A helical minibinder on the Borrelia protein Vsp

The surface that this binder covers on Vsp, a protein from Borrelia, consists mainly of two helices, largely nonpolar and bordered by lysines, together with neighboring strands and a glycine-rich loop. The binder, 73 residues long, meets it chiefly with its second and third helices. All structures and binding outcomes here come from computation, and none is measured.

Target sequence: MGRIVKGIIMGMMVVVMGCNSGGVSGEGTGGDGKVRKGDGSVIDLKVVGEKIKSAVEFAGKVKEVHVLVKSVDELAKAIGKKIKDSDQELDALDGKNGSLMAGVFQIILTVKGGLTKLETDSSSVTEKIKTKITDAKTKSVNFLKKLQEKNTDLGKEDVSNADAEKAIDYVKQKDGDKGAKELGELNKAVDELLVSSNKIVSDAIAELVVKPIT

Starting binder sequence: DIEELFEELDELAEEYEDNPDFKDLYEVFLPALEELKELKKGASDDDEEEIDELEEYFREAFEFQKDIFEQNR

Predicted complex (target, then binder):
């Protein structure tokens, strides 16, 4: 039962809102940004608007980090590859993955920088969210450190396909001991952070809705 | 505008009706969008700028969650 029951939910919401108390009670006090809702409660448009804006700005920064981390999944498909001269395809080029390793390292340096900024700028988020930011930052550092520890295998022009997979292909090499394990942990941490940011946006939006007193 | 958001939400509802992640999106956005419509209808001319900003932020929030939902489908 994971389906959206569009007709039932829509019908119930229309009937509740169709009581039309909000239309009459929507008259403000004359430009102070406070509007009385149909249930008698007062909404401060500026406060609610700032909450939504803040939530979206935070979530947008988290999404930027998330997109960068996920881009490594596509780069892993280029292990042992070069550009083909046609057909928008890749050709084989075995054992020359050094520049690809450097490219991934640079992407995760940018990810670490973005997470560091989120960590310092997150004064308006909960401690639970701050912990998730710090965890993701730690995972990015762990990955970067592992790649540097394996410099003998990864810091050269002729990095083998097998070593590249162990470094950055966490789908094929879940326990890859040259970085892929740490990259998988970073992926999970950033996925969880994105889920948390999505909830922050949802909660801010939900403040527009009348809430029963319990 | 608000009517475009309703249409976009309805189109998503028809496409993703069996998706539990969409259910979460729909259940948050539909009632909030109805409330925004009523606030916009009831607002005085003196509150128009605040309502316009709220609508803009609401659209940004919708686009953010729509993008996440579509990326993860």
């Amino acid at each position: 039962m994971g389906r959206i029951v569009k007709g039932i939910i829509m019908g119930m919401m229309v009937v509740v809102m169709g009581c039309n108390s909000g239309g009459v009670s929507g008259e403000g006090t004359g430009g102070d940004g406070k509007v009385r809702k149909g249930d008698g409660s007062v909404i401060d448009l500026k406060v609610v608007g700032e909450k939504i804006k803040s939530a979206v700005e935070f979530a947008g920064k988290v999404k930027e980090v998330h997109v960068l981390v996920k881009s490594v999944d596509e780069l892993a498909k280029a292990i042992g590859k070069k550009i083909k001269d046609s057909d928008q395809e890749l050709d084989a080029l075995d054992g020359k993955n050094g520049s690809l390793m450097a490219g991934v390292f640079q992407i995760i340096l940018t990810v670490k920088g973005g997470l560091t900024k989120l960590e310092t700028d997150s004064s308006s988020v909960t401690e639970k969210i701050k912990t998730k930011i710090t965890d993701a930052k730690t995972k990015s550092v762990n990955f970067l450190k592992k790649l540097q520890e394996k410099n003998t295998d990864l810091g050269k022009e002729d990095v083998s396909n097998a070593d590249a997979e162990k470094a950055i292909d966490y789908v094929k090499q879940k326990d890859g001991d040259k970085g892929a394990k740490e990259l998988g942990e970073l992926n999970k941490a950033v996925d969880e952070l994105l889920v948390s940011s999505n909830k922050i946006v949802s909660d801010a939006i939900a403040e527009l809705v009348v809430k029963p007193i319990t | 505008d608000i009517e475009e958001l309703f249409e976009e939400l309805d189109e998503l509802a028809e496409e993703y009706e069996d998706n539990p992640d969409f259910k979460d999106l729909y259940e948050v956005f539909l009632p909030a969008l109805e409330e925004l419509k009523e606030l916009k209808k009831g607002a005085s001319d003196d509150d128009e700028e605040e309502i316009d900003e709220l609508e803009e932020y609401f659209r940004e929030a919708f686009e953010f969650q729509k993008d996440i939902f579509e990326q993860n489908r």

Each variant is made from the best design so far, called the parent, and compared with it.

Replacing Q with I at position 65 yields a looser predicted binder. In the third helix, Q65 hydrogen bonds to target N198 and S202. Isoleucine still lies against N198 and V201 but cannot make those bonds, which probably explains the loss.

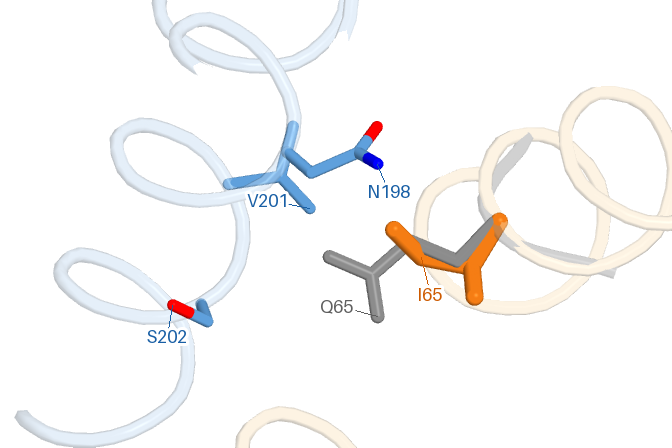
Q to I at position 65 beside target N198, V201 and S202, with the old side chain gray, the new one orange and target residues blue. Each close-up shows one of several predicted models, with close polar atoms joined by dashes; only those that persist from model to model count as bonds in the text.

One would expect the variant with D to E at position 46 to bind just as tightly as the parent. This loop residue exchanges contact with target G30 for a hydrogen bond to the backbone of G31, apparently an even trade.

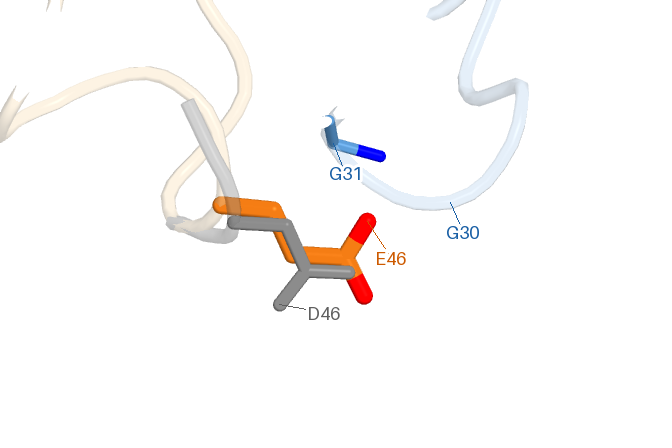
D to E at position 46, with target G30 and G31.

Relative to the parent, E to R at position 14 with Y to K at position 57 greatly weakens the predicted association. Position 14, in the first helix, makes no steady contact either way. K57 keeps the tyrosine's neighbors, target G49, I52 and K53, and adds a salt bridge to target E50. A slender, charged chain may cover this patch less well than a ring.

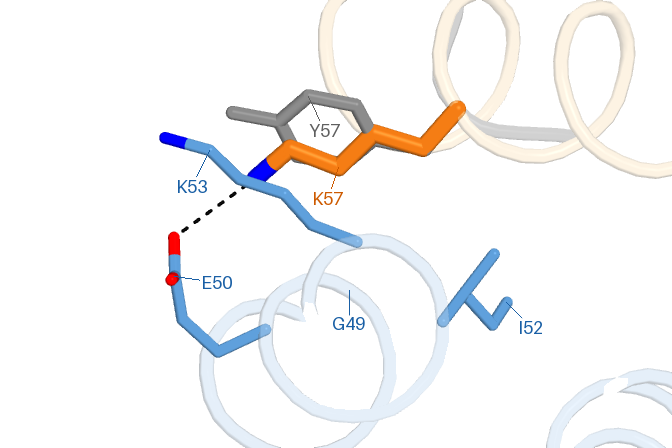
Y to K at position 57, with target G49, E50, I52 and K53.

With E to K at position 48 and E to A at position 60, the modelled grip tightens. Position 48 stays off the target, while A60 settles against target V56, which the glutamate only grazes. Removing a charge beside a nonpolar residue may help, though neither replacement is tested alone. Both are carried forward.

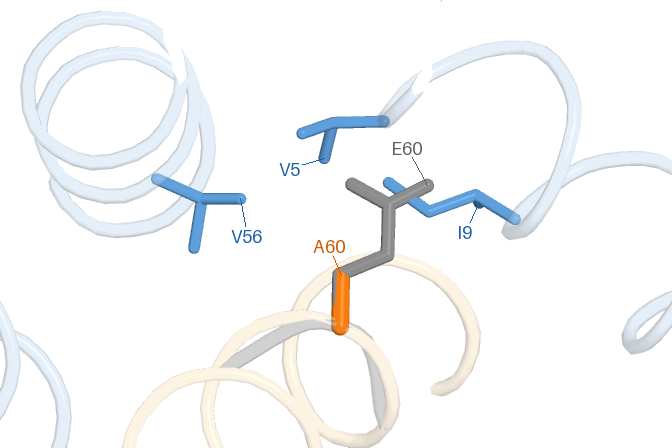
E to A at position 60, with target V5, I9 and V56.

The predicted affinity conferred by E to N at position 50 and A to L at position 61 trails the parent's by far. N50 largely loses the glutamate's contacts with target L45 and K46. Where A61 touches only target I205, leucine also reaches I52, A55, V56 and V201, but binder A32 and L54 lose contacts. The extra bulk may prop the helices away.

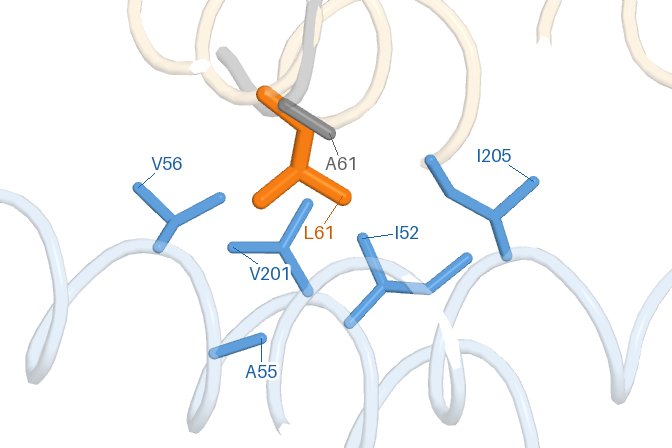
A to L at position 61, with target I52, A55, V56, V201 and I205.

Together, L to M at position 54 and E to D at position 56 yield a looser predicted binder. Methionine adds target L45 and V48 to the leucine's contact with L208, while D56 loses a marginal contact with target M10. These contacts do not readily explain the decline.

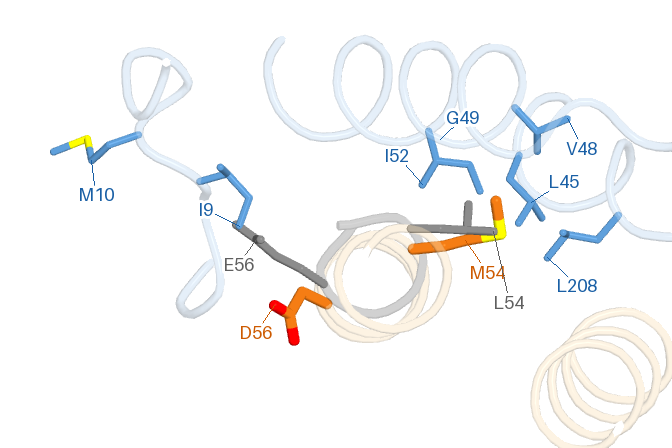
L to M at position 54 and E to D at position 56, with target M10, L45, V48 and L208.

One would expect the variant with D to L at position 52 and L to W at position 54 to bind far more weakly. Position 52 stays clear of the target. W54 spreads over target L45, V48, G49 and L208, but binder A32 leaves L208 and binder E50 leaves K46, suggesting that the ring displaces its neighbors.

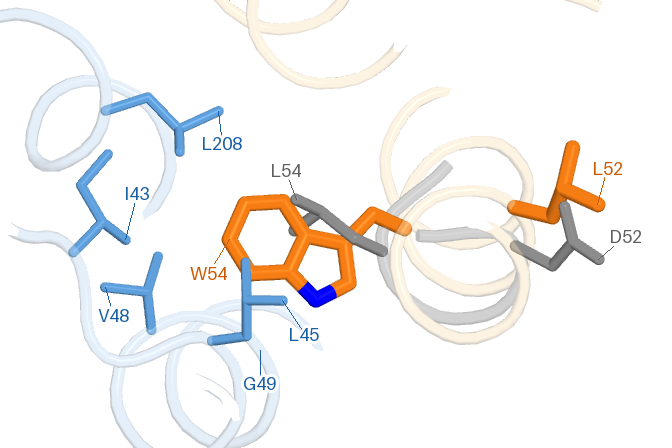
L to W at position 54 and D to L at position 52, with target L45, V48, G49 and L208.

F to S at position 58 with I to V at position 68 leaves the predicted association essentially unaltered. Serine only brushes target I205 and L208, on which the phenylalanine rests, while V68 keeps the contact with target L194. The ring seems dispensable in this pairing.

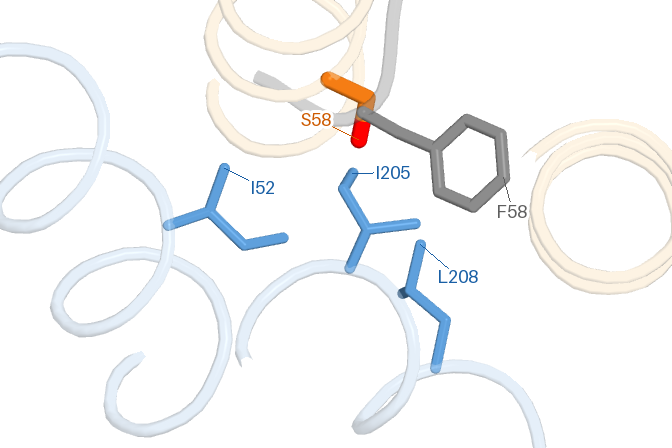
F to S at position 58, with target I52, I205 and L208.

With E to L at position 35, the modelled grip loosens sharply. In the second helix, E35 touches target L208 and forms a salt bridge with K37. Leucine keeps only L208, and binder A32, L39 and D47 also lose contacts. Leaving K37 without a partner is a plausible cause.

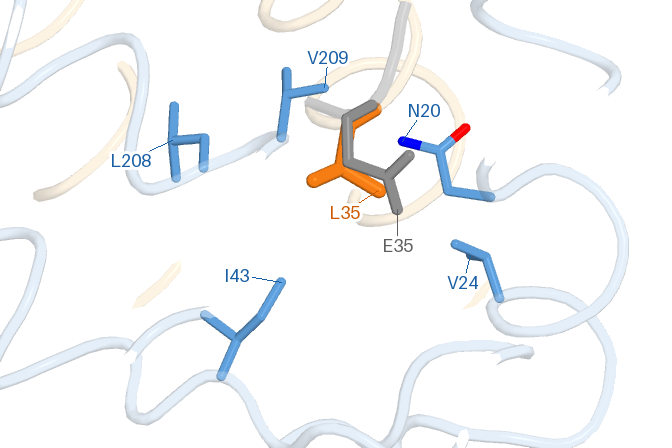
E to L at position 35, with target I43, L208 and V209.

The predicted affinity conferred by E to Y at position 35 and F to L at position 58 about equals the parent's. L58 retains target I205 and L208. Y35 gives up the salt bridge but lies against target K37, V16, I43 and L208, so broader packing may substitute for the charge pair.

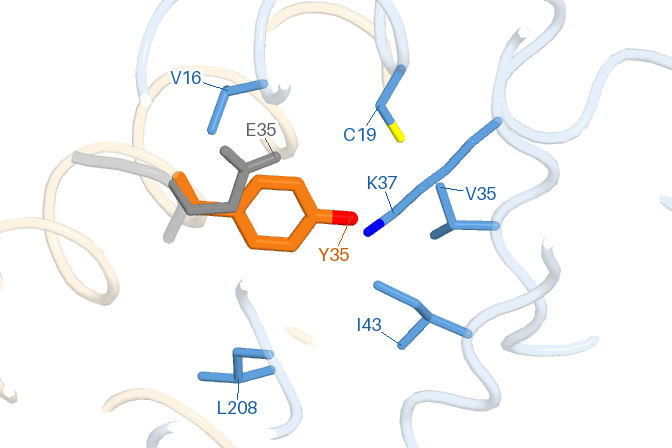
E to Y at position 35, with target V16, K37, I43 and L208.

Combining A to P at position 61 with Q to H at position 65 yields a much looser predicted binder. Position 61 moves from target I205 to V56 and V201, and H65 touches N198 without the glutamine's hydrogen bonds. Proline also tends to distort helices, so either replacement could be responsible.

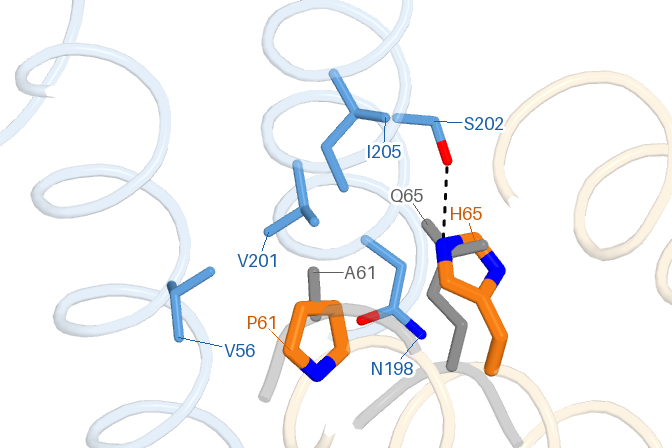
A to P at position 61 and Q to H at position 65, with target V56, N198, V201, S202 and I205.

One would expect the variant with V to L at position 28 to bind more tightly. This second-helix residue keeps target S202 and I205 and now reaches A206. The longer chain probably covers the target helix better, although some contacts elsewhere lapse. The variant becomes the parent.

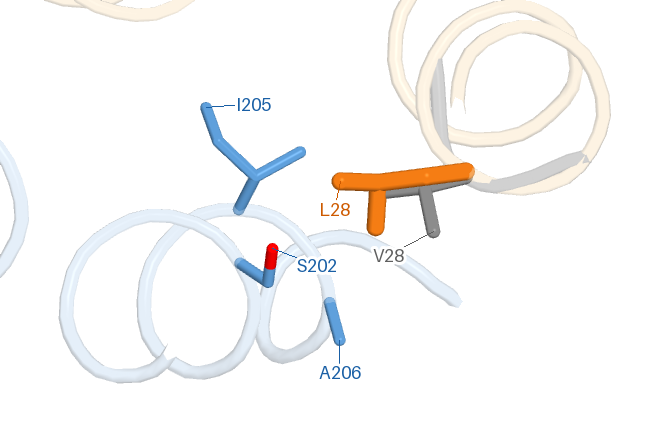
V to L at position 28, with target S202, I205 and A206.

Relative to the parent, L to R at position 39 with E to R at position 50 weakens the predicted association. R39 abandons the strand residues V35 and I43 of the target for L45, and R50 loses the glutamate's light contacts, including one with target K46. Added positive charge may be unwelcome near the target's lysines.

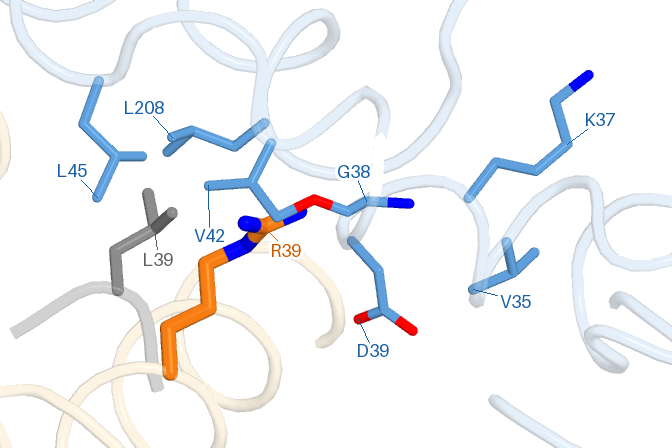
L to R at position 39, with target V35, K37 and L45.

With E to K at position 15 and G to L at position 42, the modelled grip tightens. Neither original residue steadily touches the target, nor does K15, but L42 rests on target V35 and K37. This new packing is the likelier cause, though leucine also favors a helix more than glycine does. Both replacements are kept.

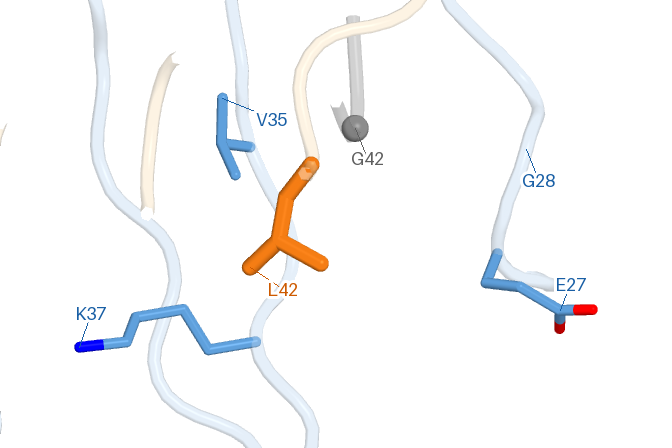
G to L at position 42, with target V35 and K37.

The predicted affinity conferred by D to E at position 46 and D to N at position 67 roughly equals the parent's. E46 lies against target G31, and N67 loses what is by now only a faint contact with target K63. Both sites appear tolerant.

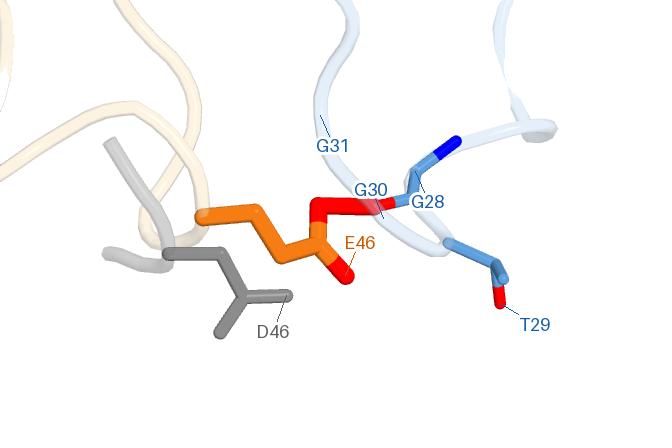
D to E at position 46, with target G30 and G31.

L to F at position 54 with A to L at position 61 yields a far looser predicted binder. In the parent these residues touch target V48 and I205, respectively. The variant cannot be placed reliably, so its contacts are uncertain, but crowding would fit the earlier enlargements at both positions.

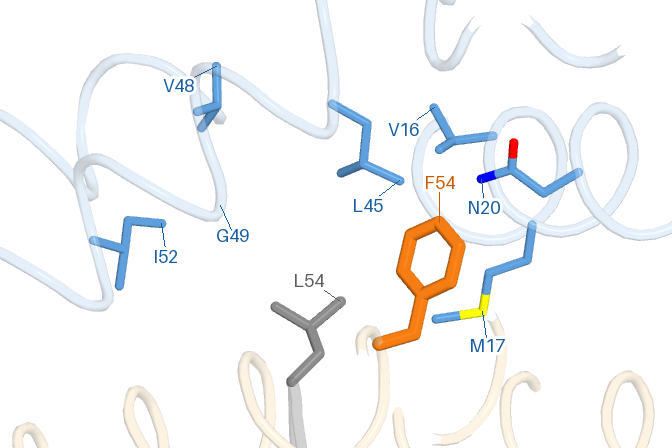
L to F at position 54, with target L45, V48, G49 and I52.

One would expect the variant with F to Y at position 29 and Q to E at position 71 to bind more tightly. Y29 keeps the contact with target I205. E71, near the end of the third helix, turns a glancing contact with target K63 into a salt bridge, and binder E50 gains another with target K46. These charge pairs may account for the gain, even as binder A60 leaves target V56. Both replacements are retained.

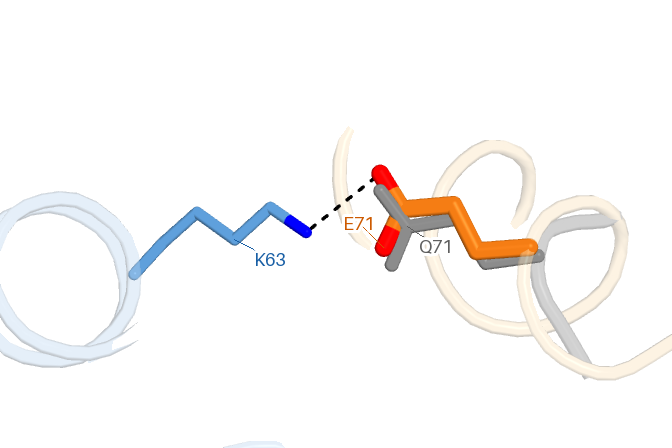
Q to E at position 71, with target K63.

This variant is the best overall, with a confidently modelled interface and far stronger predicted binding than the start. It carries L28, Y29, L42, K48, A60, E71 and K15 as its replacements.

Final binder sequence: DIEELFEELDELAEKYEDNPDFKDLYELYLPALEELKELKKLASDDDKEEIDELEEYFRAAFEFQKDIFEENR

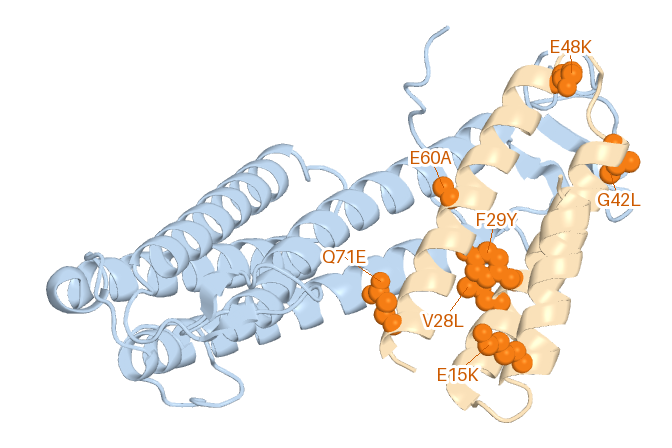
The final complex, with the target pale blue, the binder pale orange and side chains that differ from the start as orange spheres.

The predictions favor nonpolar cover of the target's helices, with binder L28, an aromatic residue at 29 and a small A61 around target I205, L54 on V48, and Y57 on I52 and K53. F64 and I68 extend this cover toward target L194, while leucines at binder 39 and 42 cover the strands. Polar partners complete the interface: binder Q65 for target N198 and S202, and glutamates at binder 35, 50 and 71 for target K37, K46 and K63. Binder positions 46, 58 and 67 appear forgiving.

The predictions disfavor isoleucine at binder position 65 and leucine at 35. On the less certain evidence of paired replacements, they also disfavor larger residues at 54, leucine or proline at 61, and positive charges at 39, 50 and 57. A side chain that touches more of this target does not necessarily improve predicted binding, particularly when its neighbors lose their own contacts.